The target was a DUF4402 domain-containing protein, of which the sequence studied may be a single domain. Its binding site lay mainly on a set of β-strands, bordered by loops and the N-terminus. The binder was a 122-residue nanobody, and both chains are numbered sequentially. All structures and binding outcomes described here were predicted by computation rather than measured.

Target sequence: MSNTYNIGTSNGQVSLSVDITTVGLAASRASVLIVSDNSPGVPVAHSVDATGDIANQAIGKGTFLKGKRLTVFTLVNLTGTDPESRATEAAAIRGSYTLSGGNDGTKTFNSPLKSYQDPSCYVIFIIDLV

Starting nanobody: QVQLQESGGGLVQPGGSLTLSCAASGYTGGIRLMGWFRQAPGKENEGVAAINPKSGFTTYADSVKGRFTISRDNAKDTVYLRMNSLKPEDTAIYYCASFIIDVRRMGVNSYWGQGTQVTVSS

Predicted complex (target, then binder):
Amino acid sequence: MSNTYNIGTSNGQVSLSVDITTVGLAASRASVLIVSDNSPGVPVAHSVDATGDIANQAIGKGTFLKGKRLTVFTLVNLTGTDPESRATEAAAIRGSYTLSGGNDGTKTFNSPLKSYQDPSCYVIFIIDLV
Amino acid sequence: QVQLQESGGGLVQPGGSLTLSCAASGYTGGIRLMGWFRQAPGKENEGVAAINPKSGFTTYADSVKGRFTISRDNAKDTVYLRMNSLKPEDTAIYYCASFIIDVRRMGVNSYWGQGTQVTVSS
């Protein structure tokens, strides 16, 4: 069971912030998809620099978002010069994900899945919008 | 359609061990990543361990490093989580998850099992 964020019945604007902590070069993209669908989803936000951060970007209104799954994928290009140093670098990566504007108000999540994929690390956050 | 079924949960005393299994079915293509998540009461769902079935690369949350081991049996499409030195704070529902990742589009889709309860209590 993925995390949930309650949109409620409001058609208010929902926003996303992503804060990636890494010494590597990162890029993040947020997408929404229908849970039962194998489609790649609709992009709704992305980072604009090598921090991988998303700074409080609007991702849609409640009627568009309700019943969908939000995914945030971050690709980190690791800077270590050998596999052991890159693995240590990947272990230090952190992600923080803040949603606001829905019925749950402002809510922050801090437990993405990290997957070391030398010479990169994937950082994956998934949440159902209910 | 991908289906995931967890097993191996239960009640164990602190310091004990359990092995969780996740049997996968319904695949017609490759799975790029499998992992375990857990959710304790009042806490967010957190990633515990992940394994790339092809490369064998593994990753772990800091809270479980040295105690938990993720492994795979590709012939059986099964992923395992061996949990040693269990602590009360490991009490949670454990979910198996599988991820389809499109790196070019930076997209991910996920499939989840129903969960298996692990309780660590004296």

In each round, a script made several swaps in the template, the best nanobody so far, and the variant was compared with that template.

## Round 1: F99N/R105Y

Both swaps fell in CDR3, where F99 had rested on target L113, I124 and I126, and the R105 backbone had hydrogen-bonded to target R29. The variant ranked far lower, and no reliable complex emerged. A small, polar asparagine probably covered three aliphatic side chains poorly, although the tyrosine may also have contributed.

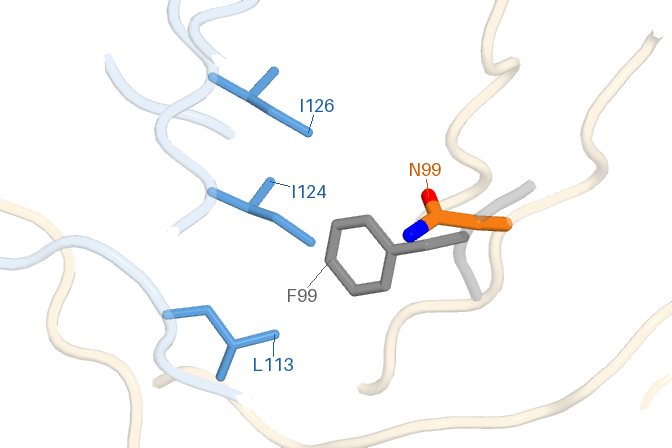
F99N overlaid on the template's pose near target L113, I124 and I126, with the old side chain gray, the new one orange and target residues blue. Here and below, any dashes link polar atoms that lie close in one sampled model; the text counts only contacts that most of the models share.

## Round 2: I101T/N109W

Binder I101 had packed against target F73 and Y122, while N109 only grazed target L33 and D37–S39. The pair was predicted to impair binding severely, leaving the nanobody's placement uncertain. Threonine offered the two aromatic rings less hydrophobic surface, and tryptophan may have crowded the target loop.

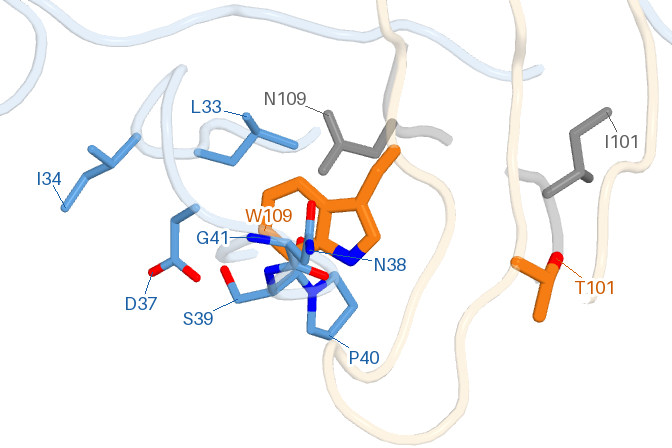
I101T/N109W overlaid on the template's pose, with target L33, I34 and D37–G41.

## Round 3: R105D/N109H

These swaps replaced R105, with its backbone bond to target R29, and the lightly engaged N109. They were computed to be strongly unfavorable, again without a dependable pose. Aspartate might have seemed a natural partner for a target arginine, but the existing bond did not involve the binder's side chain. The cause of the loss remained unclear.

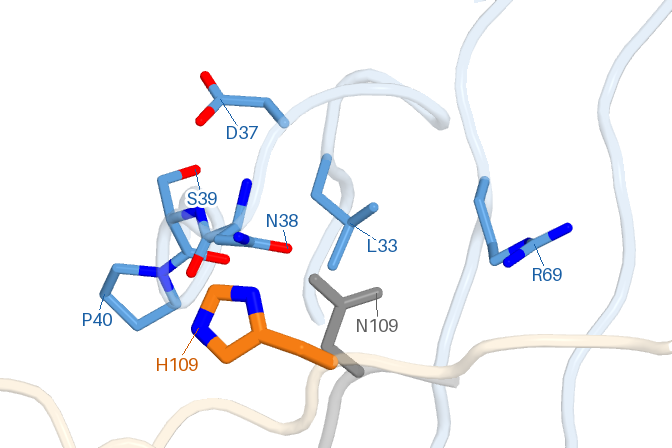
N109H overlaid on the template's pose, beside target L33, D37–P40 and R69.

## Round 4: A50L/V108L/N109L/S110K

In the template, A50 touched target L113, V108 lay on target T71 and F73, N109 brushed the loop around target N38, and S110 hydrogen-bonded to target R69. The variant ranked far lower.

L50 still met target L113, L108 exchanged target F73 for I124, and L109 packed on target N38 and S39. K110 bonded to target N38 and T71 and lay against R69 and I126. These new contacts may have been outweighed by crowding, or by placing a positive charge beside an arginine.

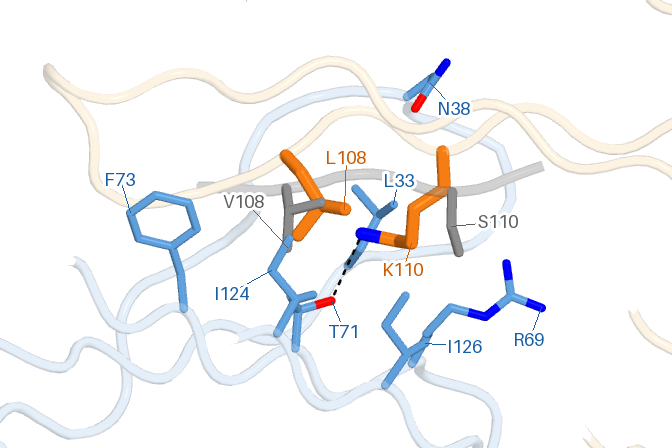
V108L/S110K among target N38, R69, T71, F73, I124 and I126.

## Round 5: F99M/I101W

Binder F99 and I101 together had covered target L113, I124, I126, F73 and Y122. Their replacement was predicted to weaken binding greatly, and no trustworthy pose was obtained. Both new residues were hydrophobic, which suggested that this surface also required a particular size and shape.

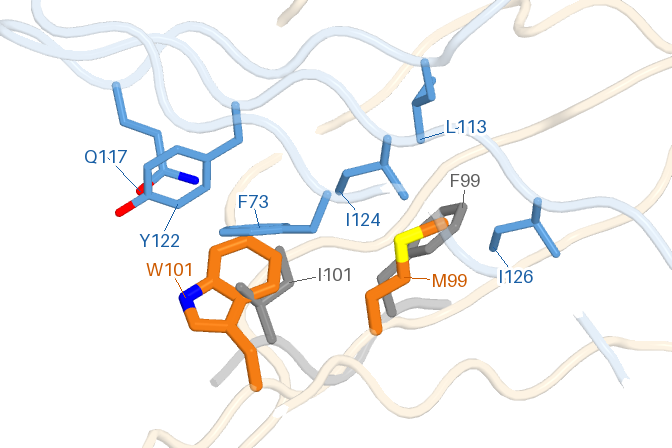
F99M/I101W with target F73, L113, Q117, Y122, I124 and I126.

## Round 6: N52F/F99Y/V103L/V108A

Binder N52, in CDR2, had hydrogen-bonded to target Q117. In CDR3, F99 lay on the aliphatic patch, V103 on target Y122, and V108 on target T71 and F73. The combination was computed to be highly unfavorable and could not be placed with confidence. Phenylalanine could not reproduce the asparagine's bond and alanine offered less packing, but the four effects were inseparable.

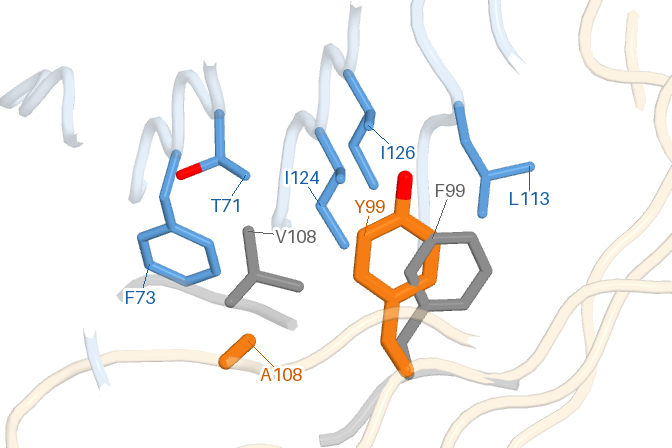
F99Y/V108A overlaid on the template's pose, with target T71, F73, L113, I124 and I126.

## Round 7: S55G/F99Y

Binder S55 had scarcely reached target Q117, whereas F99 sat on target L113, I124 and I126. This variant ranked well below the template. Y99 retained all three partners, and G55 had no lasting contact. Burying a hydroxyl among hydrocarbon side chains may have been costly, or glycine may have loosened CDR2.

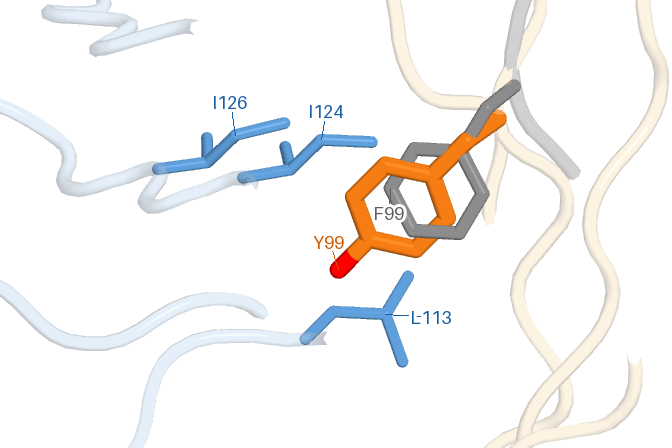
F99Y against target L113, I124 and I126.

## Round 8: L33F/S55T/R105D/M106L

Binder L33 had packed on target S115, S55 had grazed target Q117, and R105 had made its backbone bond to target R29. M106 had stretched across target A27, S28, R29 and F73. The swaps were predicted to impair binding markedly.

T55 and D105 preserved their predecessors' contacts. F33 additionally reached target L113 and I124, while F99 lost L113, as though displaced by the new ring. L106 touched only target L75, suggesting that branched leucine could not follow methionine's path across the strands.

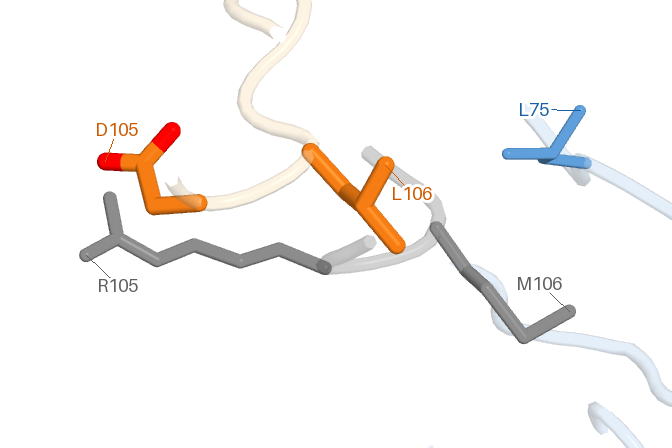
M106L/R105D near target L75, with the old binder overlaid on the new pose.

## Round 9: S110P/Y111F

At the end of CDR3, S110 had hydrogen-bonded to target R69 through both backbone and side chain, and Y111 had bonded to target N38. The variant ranked higher and became the template.

P110 packed on target R69 and I126, while F111 only skimmed target N38. The three hydrogen bonds were therefore dispensable in this combination. Proline may have compensated by extending the nonpolar contact and stiffening the loop, though neither swap was tested alone.

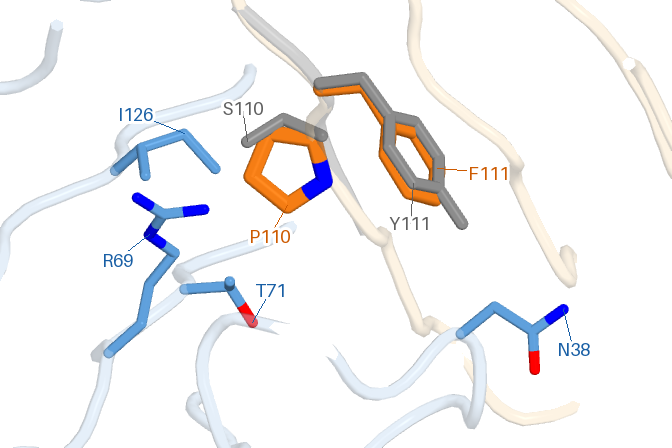
S110P/Y111F beside target N38, R69, T71 and I126.

## Round 10: F57W/G107D

Binder F57, in CDR2, had rested on target Y116 and D118, and G107 had lain at the fringe of target P40. The pair was computed to be favorable and was carried forward.

W57 lay along target K114, S115 and Y116, where its broader ring plausibly covered the strand better. D107 made only slight contact with target P40, G41 and F73. Elsewhere, binder R32 gained contacts with target S115 and Y122, while binder E44 lost those with target F109–S111.

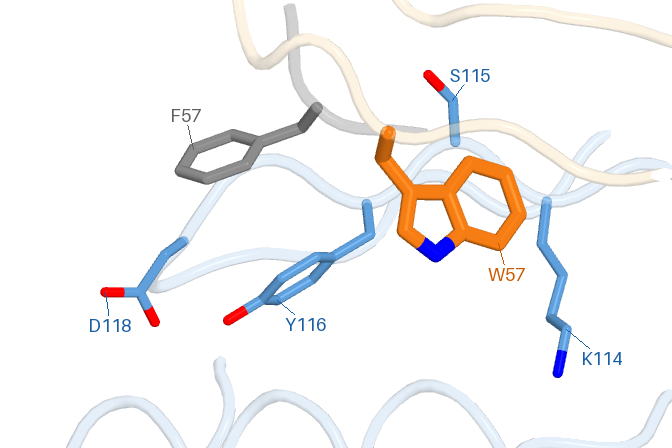
F57W beside target K114, S115, Y116 and D118.

## Round 11: R105K/D107S/N109D/F111L

Apart from the backbone bond between R105 and target R29, these CDR3 residues had touched the target only lightly. The variant ranked lower, and the template was retained. K105 kept the bond, S107 grazed target F73, and D109 and L111 had no persistent partners. Such small contact changes did not explain the decline.

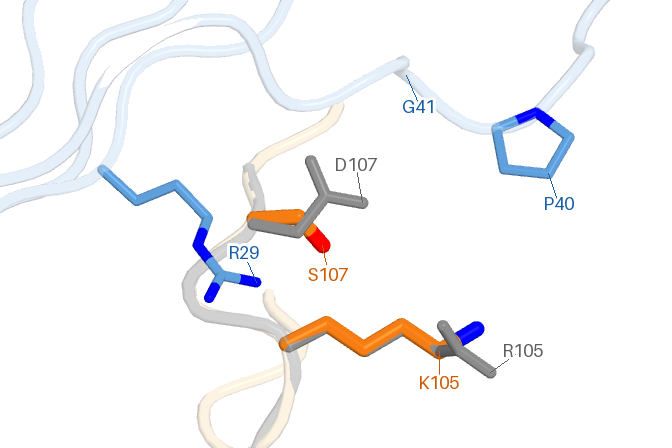
R105K/D107S near target R29, P40 and G41.

## Round 12: L33I/N52D

Binder L33 now packed on target L113 and S115, and N52 hydrogen-bonded to target S115, Q117 and the Y116 backbone. These conservative swaps were predicted to impair binding sharply.

I33 lost target L113, and D52 lost the Y116 backbone bond. Asparagine can both donate and accept hydrogen bonds, whereas charged aspartate only accepts, which may account for the missing bond. Isoleucine's earlier branching probably altered its reach.

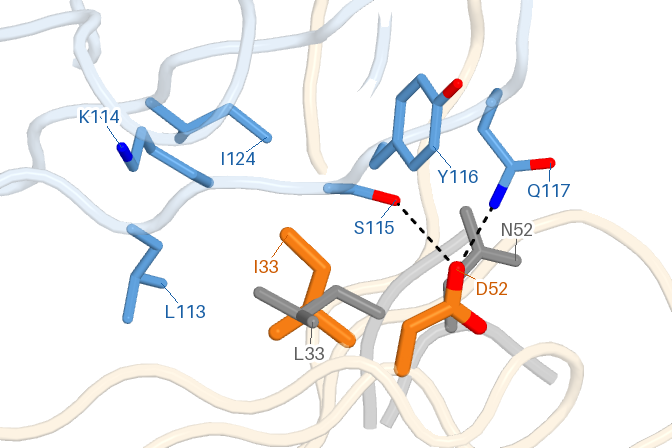
L33I/N52D with target L113–Q117 and I124.

## Round 13: L33Y/K54R

Binder L33, on target L113 and S115, was replaced together with K54, which had only brushed target Q117. The result was computed to be very unfavorable. Y33 abandoned both of leucine's partners, bonding instead to target Q117 and packing on Y122, and R54 found no regular contact. The tyrosine was perhaps too long for the space leucine had filled.

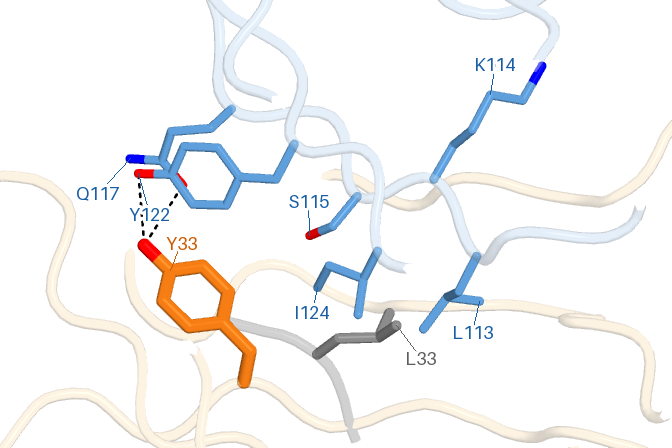
L33Y among target L113, K114, S115, Q117, Y122 and I124.

## Round 14: N52H/S55Y/I101P/M106F

Binder N52 and S55 had both bonded to the backbone of target Y116, among other contacts on that strand. I101 lay on target F73 and Y122, and M106 on target A27–R29, F73 and L75. The variant ranked much lower.

The pose shifted, with H52 bonding only to target Q117 and Y55 disengaged. P101 and F106 kept most of the earlier packing. Loss of the CDR2 bonds was one plausible cause, and proline may also have distorted CDR3.

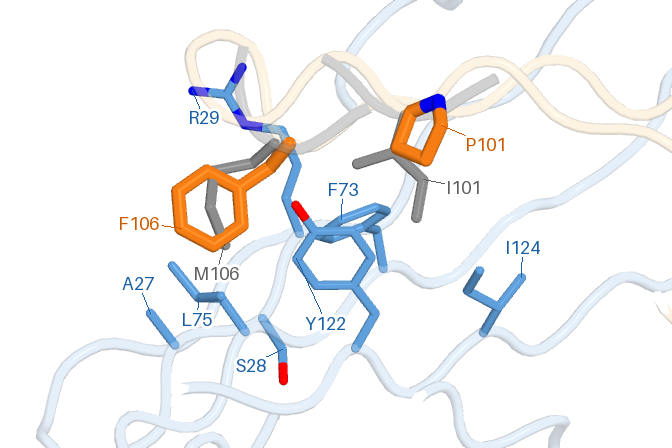
I101P/M106F against target A27–R29, F73, L75, Y122 and I124.

## Round 15: I31P/K54G/S55N/N109Q

Binder I31 had no consistent partner, while K54 and N109 grazed target Q117 and L33, respectively. S55 packed on target Q117 and bonded to the Y116 backbone. The swaps were predicted to improve binding and entered the template.

N55 preserved the backbone bond, G54 made no stable contact, P31 lightly touched target Y122, and Q109 brushed target D37 and N38. Elsewhere, binder E44 formed a salt bridge with target K107, and binder D107 bonded to the target G41 backbone, although binder R32 lost its contacts. Proline, glycine and asparagine often suit turns, so the gain may have come indirectly from loop shape.

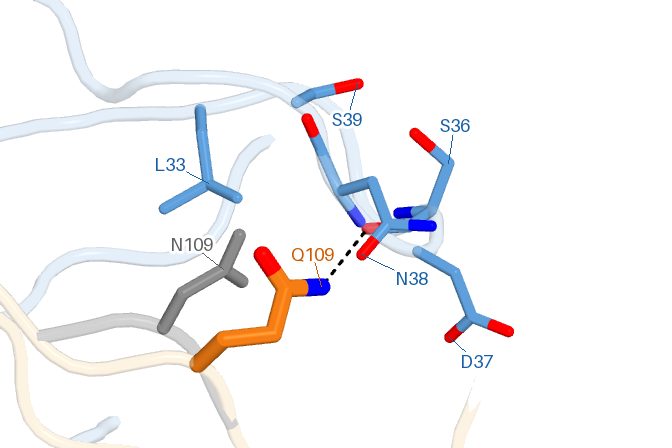
N109Q beside target L33 and S36–S39.

## Round 16: N55T/R105G/V108Q/F111I

Binder N55 had bonded to the target Y116 backbone, and the R105 backbone to target R29. V108 had packed on target T71, I124 and I126, whereas F111 was essentially free. The set was computed to be strongly unfavorable.

The nanobody adopted a different pose, in which T55 just reached target Q117, Q108 just reached target R29, and G105 and I111 held no steady contacts. Polar glutamine probably suited valine's largely hydrophobic seat poorly, and glycine may have made CDR3 too flexible.

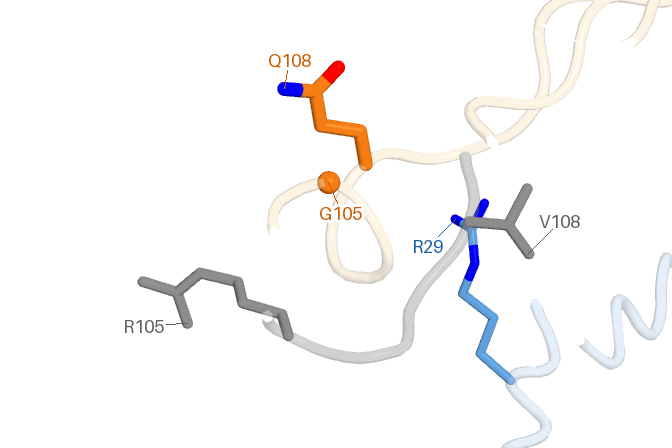
R105G/V108Q near target R29, with the old binder overlaid on the new pose.

## Round 17: P31Y/L33T/I101V/V103Y

Binder P31 had skimmed target Y122, and V103 had packed on it. L33 lay on target L113 and S115, and I101 on target F73, Y122 and I124. The variant ranked far below the template.

Y31 had no lasting partner, T33 traded its packing for a bond to target Q117, and the shorter V101 lost target I124. Y103 added a bond to target Y122, but the salt bridge from binder E44 disappeared. New polar contacts apparently did not repay the lost packing.

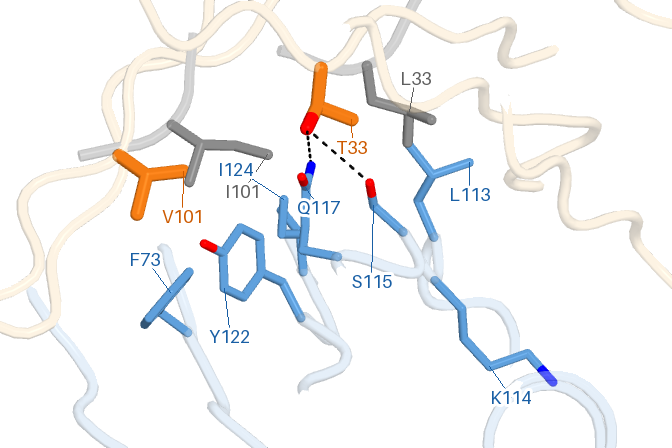
L33T/I101V with target F73, L113–S115, Q117, Y122 and I124.

## The resulting design and the target's preferences

The best design came from round 15 and carried I31P/K54G/S55N/F57W/G107D/N109Q/S110P/Y111F. It ranked far higher than the starting nanobody, and its interface was predicted with confidence.

Final nanobody: QVQLQESGGGLVQPGGSLTLSCAASGYTGGPRLMGWFRQAPGKENEGVAAINPGNGWTTYADSVKGRFTISRDNAKDTVYLRMNSLKPEDTAIYYCASFIIDVRRMDVQPFWGQGTQVTVSS

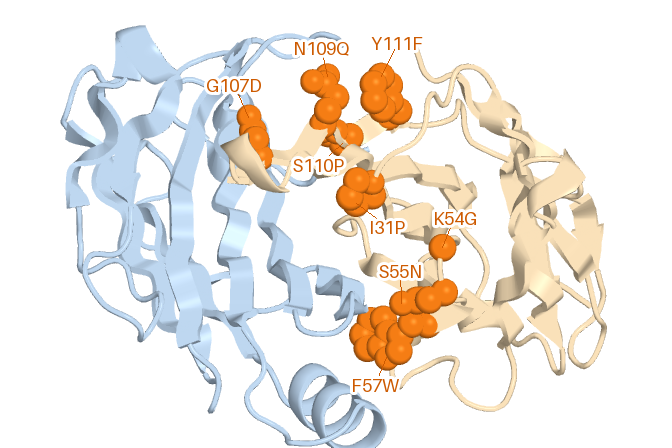
The final complex, with the target pale blue, the binder pale orange and side chains that differ from the start as orange spheres.

Because every swap came with others, the preferences at single positions remained inferences. The predictions favored a closely fitted hydrophobic core in the binder: F99 on target L113 and I126, I101 on F73, Y122 and I124, and V108 on T71, I124 and I126. Around it, they favored binder L33 on target L113 and S115, and flexible M106 across target A27–R29 and F73. Every variant that altered one of these five binder residues ranked lower, whether the replacement was larger, smaller or more polar.

Along target K114–Q117, the predictions favored neutral amides at binder 52 and 55, able to bond to the Y116 backbone, and a broad aromatic ring at 57. They also favored compact, nonpolar proline at binder 110, against target R69 and I126, and retention of R105, although its observed bond came from the backbone. The gains arose around the margins of the core. What the predictions disfavored was reshaping that core, placing a charged or bulky residue at binder 52, or exchanging fitted hydrophobic packing for additional hydrogen bonds.